Changes to a minibinder for a B12-binding domain-containing protein

The target was a bacterial B12-binding domain-containing protein.

Target sequence: MNVKLILPAPGEARAHLRGTIKYSLFPPLGLALLAAYLPDEDDVSIEDDHTERLHLDDSPDLVGIEVYVSAAHRAYELADHYRRRGIHVVLGGLHATACPDEAAQHADTVVTGPAEEAWPRFLADFRARRPKQLYRSEYRELDTVPLPRRDLIARNHYLVP

Starting binder sequence: SSLSEELKEAYREAIKELKEMVEKEMGLSVKEFKSLLSEIFDLFNSGKSSKDAIKEARELIKQYAKSKGNDIDEYMVAMMLDFILFIFLYLKSQ

Folding the sequences together gives this model.
């Protein structure tokens, strides 16, 4: 299975150039953790809109997008792009958790709360060709999760390496 | 290093960066910054929906900036909220 994980960047903040390097504060550790749930036979990539140009002419089987408050508009544009091409889009993150009904307008699947609990359940259902529209995560202790796939991110481009 | 240690370091850096943003963009003192965080955390713990808590937190950030004579734009407010939400969720997970 080919899976692409995206961290969108706020276009307006970058356009203003007001010390926007801080918008790339963290490597996408949440996405690197989600990538660790895919077996070695799957192809998984992470693209960070803050540090690189996205490759939008691809055809993955699944796209995951982390939605922050600051980048929700860009996240929905990217989601709509892939959905119009018949590609399954899953939205998660802080803003999708806060506004799940809004996120659902742009996604085939919405994950609310800490994704680590719901993500393996979603992946199993997706492989079985029966993904649900909504997955609600419960809070979990972090030390029960796999090691993040940091090899998929360019860590030297961030303020917190 | 373990995931736990890396999240802790990310948390420390988030606090540092948010403090600098709040001082630079809003003109808040350390005391005012702590008061702002406390009020926003109270909103998140209030039992209201996350959507309503976020909406009220946006207005509170703008009110604090305005009280110092600063007009802060909406995308900077939203970015500060991303840091605040991360910090809140990290602390809640401990």
């Amino acid at each position: 299975m080919n899976v692409k994980l995206i961290l969108p960047a706020p276009g307006e903040a970058r356009a203003h150039l007001r010390g926007t390097i801080k918008y790339s504060l963290f490597p996408p550790l949440g996405l690197a953790l989600l990538a660790a749930y895919l077996p070695d036979e799957d192809d998984v990539s992470i693209e960070d809109d803050h540090t690189e140009r996205l490759h939008l002419d691809d055809s993955p089987d699944l796209v995951g997008i982390e939605v922050y408050v600051s980048a929700a508009h860009r996240a929905y544009e990217l989601a709509d792009h892939y959905r119009r091409r018949g590609i399954h889009v899953v939205l998660g993150g802080l803003h999708a958790t806060a506004c799940p009904d809004e996120a659902a307008q742009h996604a085939d699947t919405v994950v609310t709360g800490p994704a680590e609990e719901a993500w393996p359940r979603f992946l199993a259902d997706f492989r079985a060709r029966r993904p649900k529209q909504l997955y609600r995560s419960e809070y979990r202790e972090l030390d029960t999760v796999p090691l993040p796939r940091r090899d998929l991110i360019a860590r030297n481009h961030y303020l917190v390496p | 290093s373990s995931l736990s240690e890396e999240l802790k370091e990310a948390y420390r850096e988030a606090i540092k960066e948010l403090k600098e943003m709040v001082e630079k963009e809003m003109g808040l003192s350390v005391k005012e910054f702590k008061s702002l965080l406390s009020e926003i955390f109270d909103l998140f713990n209030s039992g209201k929906s996350s959507k309503d808590a976020i909406k009220e937190a946006r207005e509170l950030i703008k009110q604090y900036a305005k009280s110092k004579g600063n007009d802060i734009d909406e995308y900077m407010v939203a970015m500060m909220l991303d840091f605040i939400l991360f910090i809140f969720l990290y602390l809640k997970s401990q």

All structures, and every judgment of whether a change strengthened, weakened or preserved binding, were computed rather than measured.

The first step indicated that the binder, if given Glu13→Gln in helix 1, would likely bind no differently. The glutamate had only grazed target Val160, whereas the neutral glutamine lay against target Phe26. This contact brought no evident benefit, and the starting design remained the parent sequence.

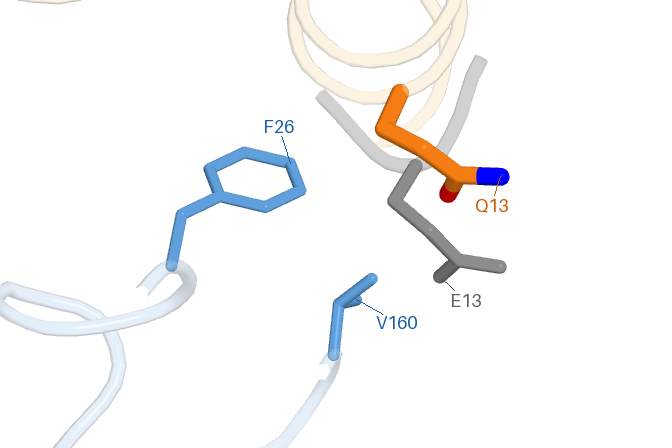
Glu13→Gln is shown with the old side chain gray, the new one orange, and target Phe26 and Val160 blue. The close-ups each come from a single predicted structure, whose polar contacts are dashed; the text counts only contacts that most of the models share.

With Leu7→Arg in helix 1 and Ile54→Leu in helix 3, the target was predicted to be engaged better than by the parent sequence. Leu7 had made no lasting contact, but arginine rested against target Pro114 and formed a salt bridge with target Glu116. Position 54 only brushed the target in either form. The new charge pair was therefore the likelier cause, although it was not tested alone. Both changes were carried forward.

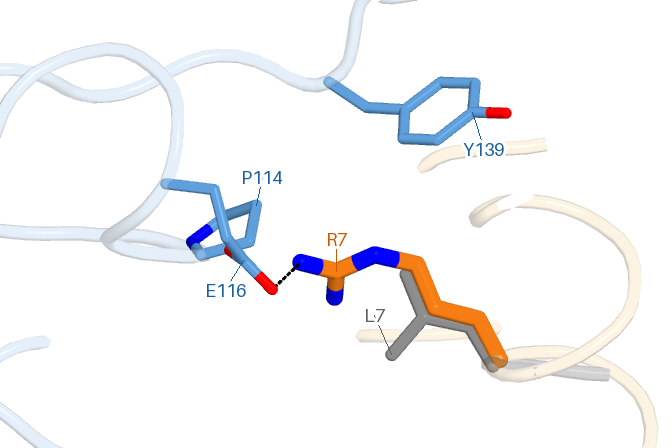
Leu7→Arg is shown near target Pro114, Glu116 and Tyr139, with the old binder laid onto the new pose.

The predicted affinity of the variant combining Arg7→Lys, Ser50→Ala and Phe86→Met decreased. Lysine kept the salt bridge to target Glu116 but lost Pro114. Ala50, in helix 3, still touched target Ala98 but no longer hydrogen-bonded to its backbone. Met86, in helix 4, retained target Leu94 but not Phe26. New contacts from binder Glu13 and Glu17 apparently did not compensate, and the changes were discarded.

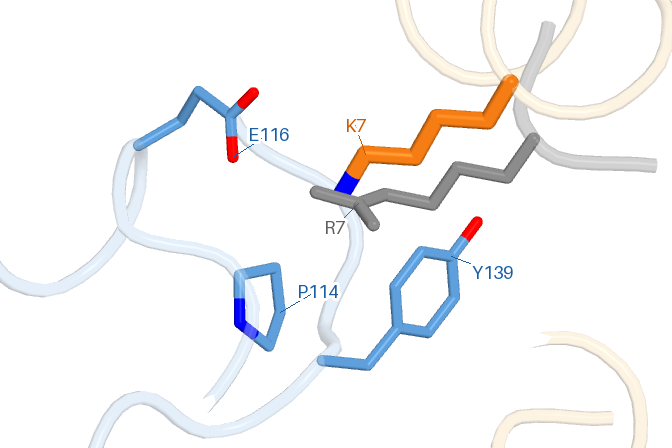
Arg7→Lys is shown beside target Pro114, Glu116 and Tyr139.

Computationally, the binder carrying Glu13→Gln, now alongside Arg7 and Leu54, bound comparably to the parent sequence. Glutamine again reached target Phe26, while binder Phe86 lost touch with that ring. One contact had in effect replaced another, and Glu13 was retained.

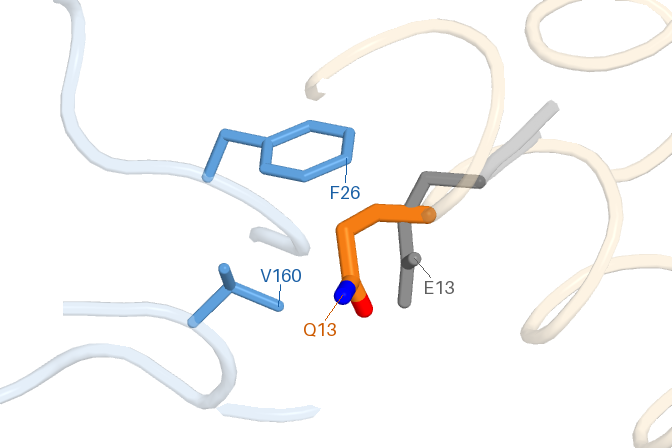
Glu13→Gln is shown with target Phe26 and Val160.

If given Val30→Leu in helix 2 and Gln63→Arg in helix 3, the binder was expected to bind much as before. Neither position made a persistent target contact before or after, which probably explained why added bulk and charge mattered so little. Neither change was kept.

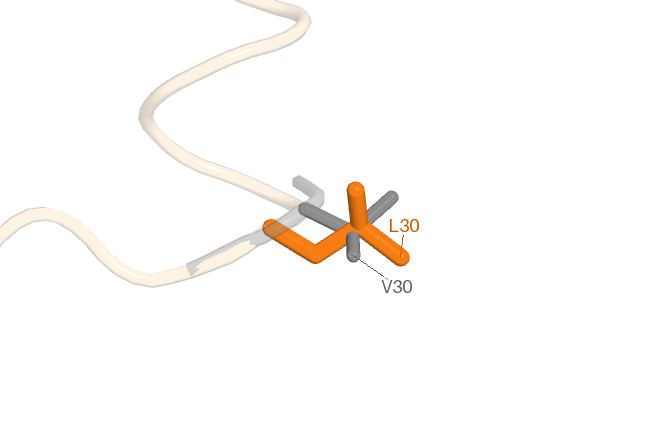
Val30→Leu is shown with no target residue near enough to draw.

With Arg7→Ser and Asn45→Lys in place, modelled binding was weaker than for the parent sequence. Serine, short and uncharged, gave up both the salt bridge to target Glu116 and the contact with Pro114. Position 45, in helix 2, stayed clear of the target, so the loss of arginine was the more plausible cause. The parent sequence stood.

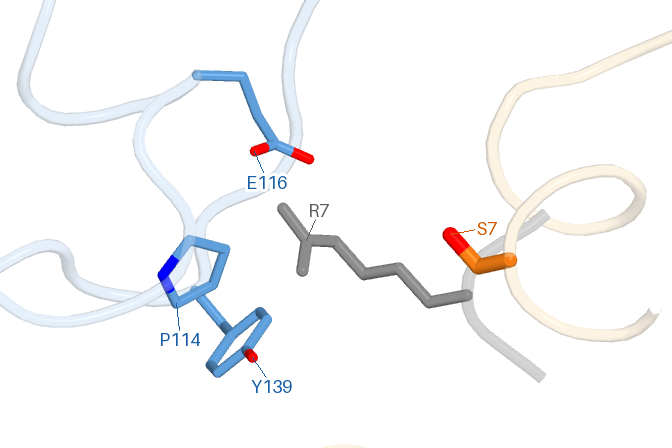
Arg7→Ser is shown near target Pro114, Glu116 and Tyr139.

The Ser50→Gly variant's predicted affinity increased greatly. Serine had sat against target Ala98 and hydrogen-bonded to its backbone, whereas glycine only skimmed target Ala98 and Cys99. Binder Phe86 also lost target Phe26. The gain belonged to this single change, yet the contacts did not explain it. Removing the side chain may have let the surfaces settle together more easily. Gly50 entered the parent sequence.

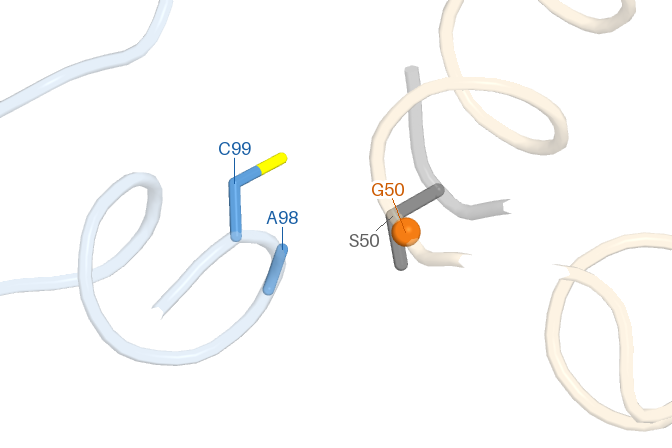
Ser50→Gly is shown facing target Ala98 and Cys99.

In the calculations, the binder carrying Met21→Ala and Glu25→Val, both in helix 1, bound less favorably than the parent sequence. The flexible methionine had lain against target Tyr23, a contact that the short alanine did not maintain. Position 25 engaged the target in neither form, which pointed to lost packing on the tyrosine as the cause. Both changes were dropped.

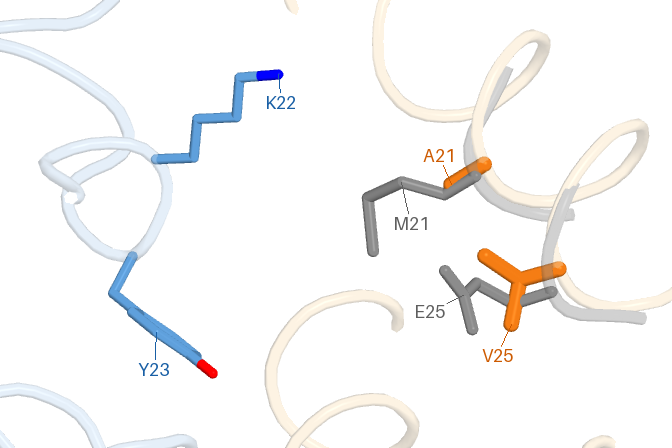
Met21→Ala and Glu25→Val are shown with target Lys22 and Tyr23.

If the binder received Arg7→Trp and Asp82→Lys, it was predicted to bind far worse. In the parent sequence, Asp82 of helix 4 nestled against target Tyr68 and Val69, hydrogen-bonding to the backbone of Val69 and Ser70 and to the Ser70 side chain. Lysine could not accept hydrogen bonds as a carboxylate did, nor could tryptophan form a salt bridge with target Glu116. The variant could not be placed reliably on the target, so these explanations remained inferences. It was rejected.

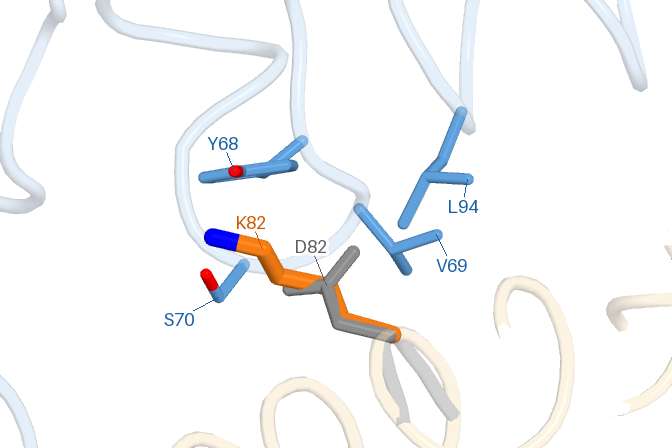
Asp82→Lys is shown near target Tyr68, Val69, Ser70 and Leu94, with the variant laid onto the earlier design's pose.

With Arg58→Lys and Phe86→His in place, the target was predicted to be engaged less well than by the parent sequence. Position 58, in helix 3, remained at the fringe of target Val69. The smaller, more polar histidine scarcely reached target Leu94, on which phenylalanine had rested. Binder Leu85 and Leu89 also lost target Ala98 and Thr97, respectively, although binder Phe83 gained Phe26. Looser packing along this part of helix 4 may have been responsible, and the changes were set aside.

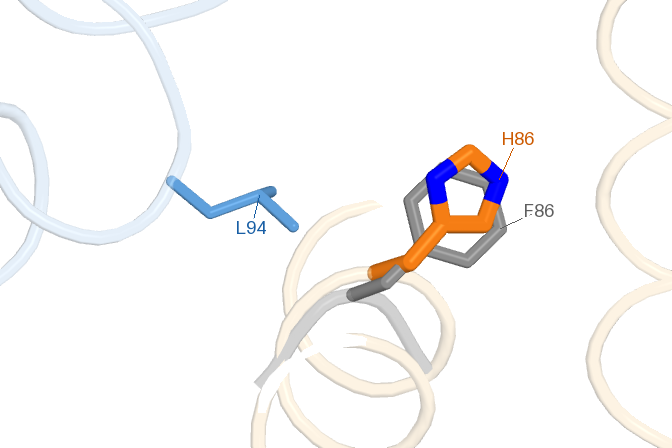
Phe86→His is shown beside target Leu94.

Predicted affinity was maintained in the variant with Gln63→Arg, Tyr64→His and Met76→Ile. Positions 63 and 64 lay outside the interface. Isoleucine lost the contact that Met76 had made with target Tyr23, and binder Leu85 parted from target Ala98, suggesting that both contacts were dispensable here. The parent sequence was unchanged.

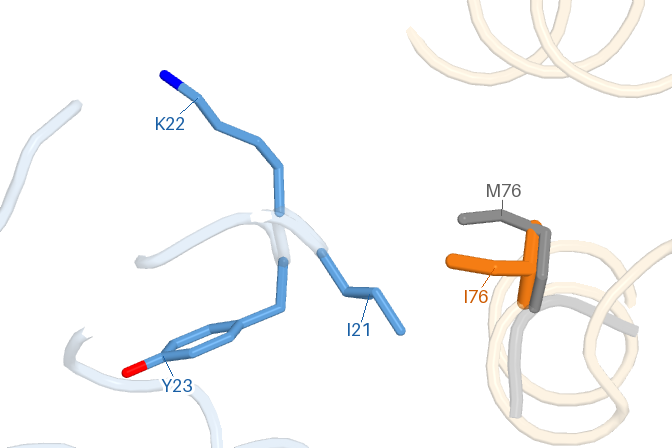
Met76→Ile is shown with target Ile21, Lys22 and Tyr23.

Computationally, the binder carrying Leu3→Val, Leu85→Phe and Phe86→Trp bound much less favorably than the parent sequence. The shorter Val3 kept target Val145 but lost Glu116. Both enlarged side chains still met target Leu94, and Phe85 kept Ala98, but binder Leu89 lost target Thr97 and binder Arg7 lost Pro114. The bulky rings may have crowded helix 4 while valine loosened helix 1, although this step could not separate the effects. None of the changes was kept.

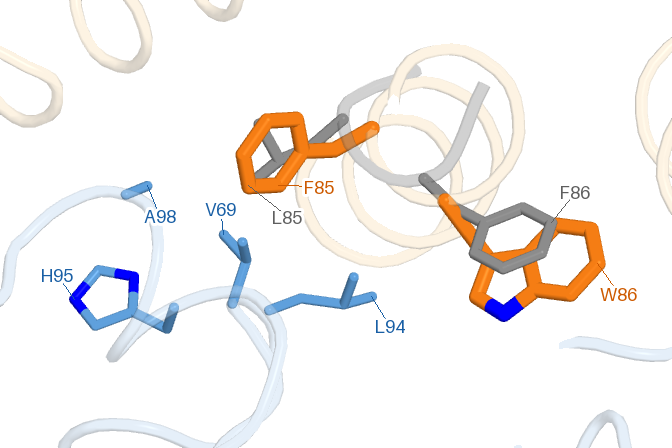
Leu85→Phe and Phe86→Trp are shown with target Val69, Leu94, His95 and Ala98.

If given Phe83→Leu in helix 4, the binder was expected to bind about as well as the parent sequence. Phenylalanine had made no consistent target contact, and leucine only grazed target Tyr23. Binder Tyr75 gained target Ile21 while binder Arg7 lost target Pro114, differences that may have offset each other. Phe83 was retained.

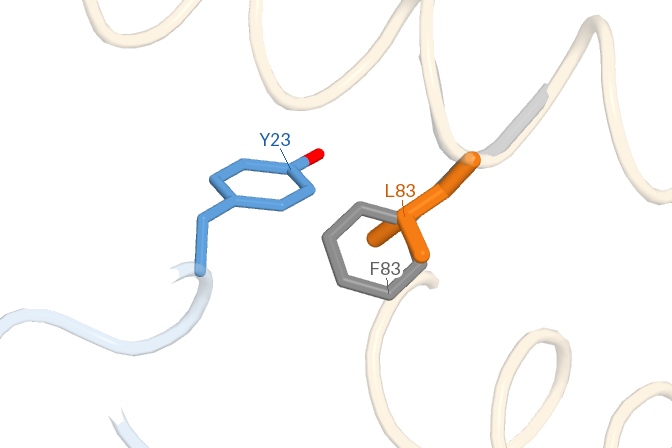
Phe83→Leu is shown near target Tyr23.

With Glu25→Gln, Asp73→Glu and Ala78→Asn in place, modelled binding roughly matched that of the parent sequence. Position 25 and loop position 73 had no lasting target contacts. Asn78, in helix 4, lay against target Val69 and Ser70 as alanine had, suggesting room for a small polar group. Binder Arg7, Met79 and Leu85 lost some packing, while binder Glu6 gained a salt bridge to target Arg150. The changes were not kept.

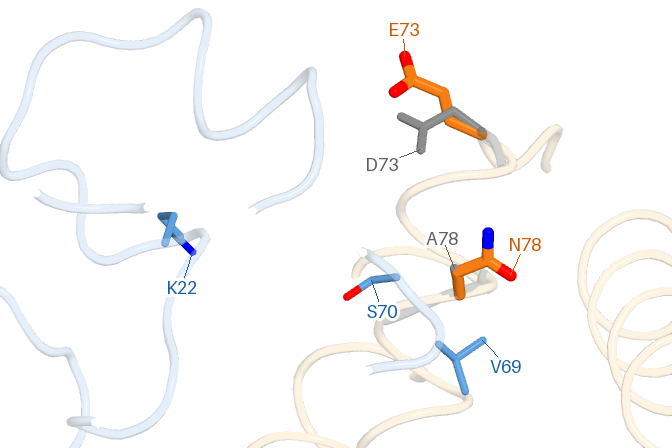
Ala78→Asn and Asp73→Glu are shown with target Lys22, Val69 and Ser70.

The predicted affinity of the variant combining Leu3→Glu and Ser93→Pro decreased sharply. Leu3 had fitted against target Glu116 and Val145, whereas glutamate brought a negative charge close to target Glu141. Proline, which tends to disrupt helices, lost the serine's contact with target Tyr139. The binder shifted, and its Arg7 lost both the salt bridge to target Glu116 and the contact with Pro114. Repulsion and lost packing could each have contributed, and the variant was discarded.

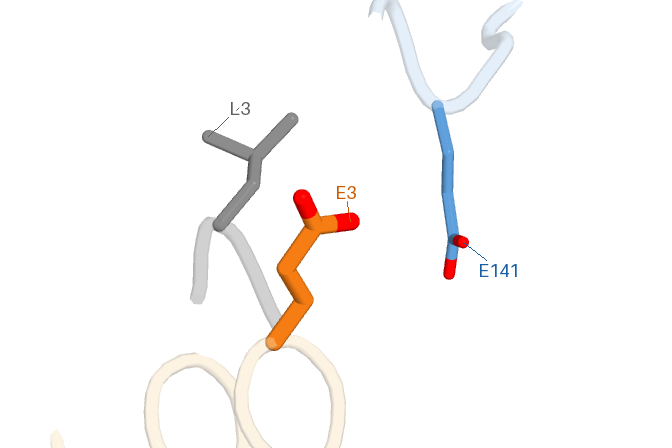
Leu3→Glu is shown near target Glu141, with the old binder laid onto the new pose.

Computationally, the binder carrying Ser4→Lys, Ala78→Asp and Phe86→Gln bound more favorably than the parent sequence. Ser4 had not engaged the target, but Lys4 made a backbone hydrogen bond to target Glu141, and the neighboring binder Leu3 gained target Leu142. Asp78 still met target Val69 and Ser70, and Gln86, unlike histidine, stayed against target Leu94. The new helix 1 contacts may have supplied the gain, although no change was isolated. All three were carried forward.

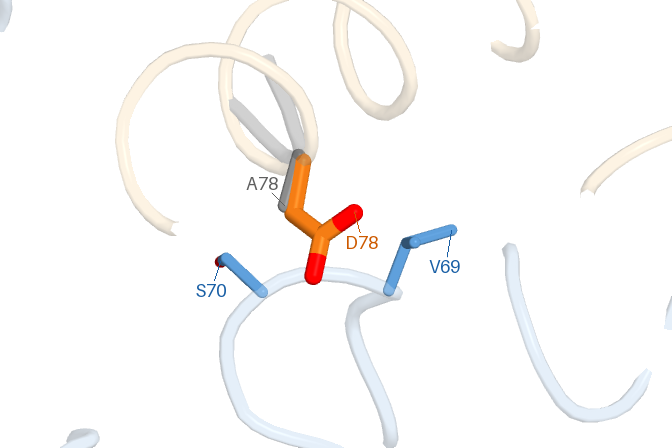
Ala78→Asp is shown beside target Val69 and Ser70.

The best design thus carried Ser4→Lys, Leu7→Arg, Ser50→Gly, Ile54→Leu, Ala78→Asp and Phe86→Gln. Its interface was modelled with confidence, and it was predicted to bind far better than the starting design.

Final binder sequence: SSLKEERKEAYREAIKELKEMVEKEMGLSVKEFKSLLSEIFDLFNSGKSGKDALKEARELIKQYAKSKGNDIDEYMVDMMLDFILQIFLYLKSQ

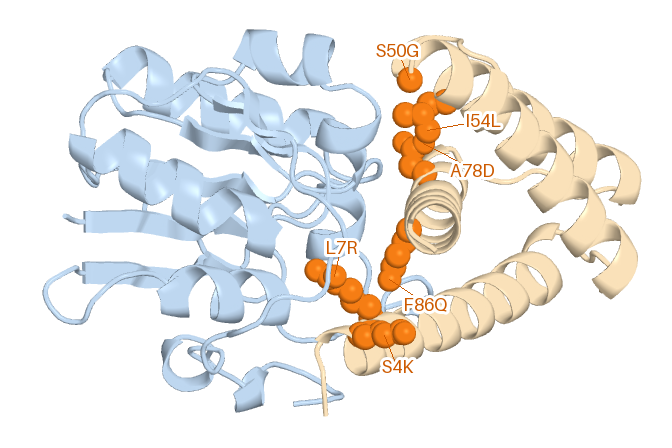
The final complex is shown with the target pale blue, the binder pale orange, and side chains that differ from the start as orange spheres.

The predictions favored an interface carried by helices 1 and 4. In helix 1, they favored hydrophobic Leu3 against target Leu142 and Val145, positive Arg7 paired with target Glu116, and the long Met21 on target Tyr23. In helix 4, they favored the Asp82 carboxylate at the target's Val69–Ser70 loop, with moderately sized side chains at 85 and 86 resting on target Leu94. The clearest single preference was for glycine at position 50, opposite target Ala98. The features to avoid, each seen only in combination with other changes, were negative charge at binder position 3, loss of Arg7, a short side chain at 21, positive charge at 82, enlarged aromatic side chains at 85 and 86, and proline at 93.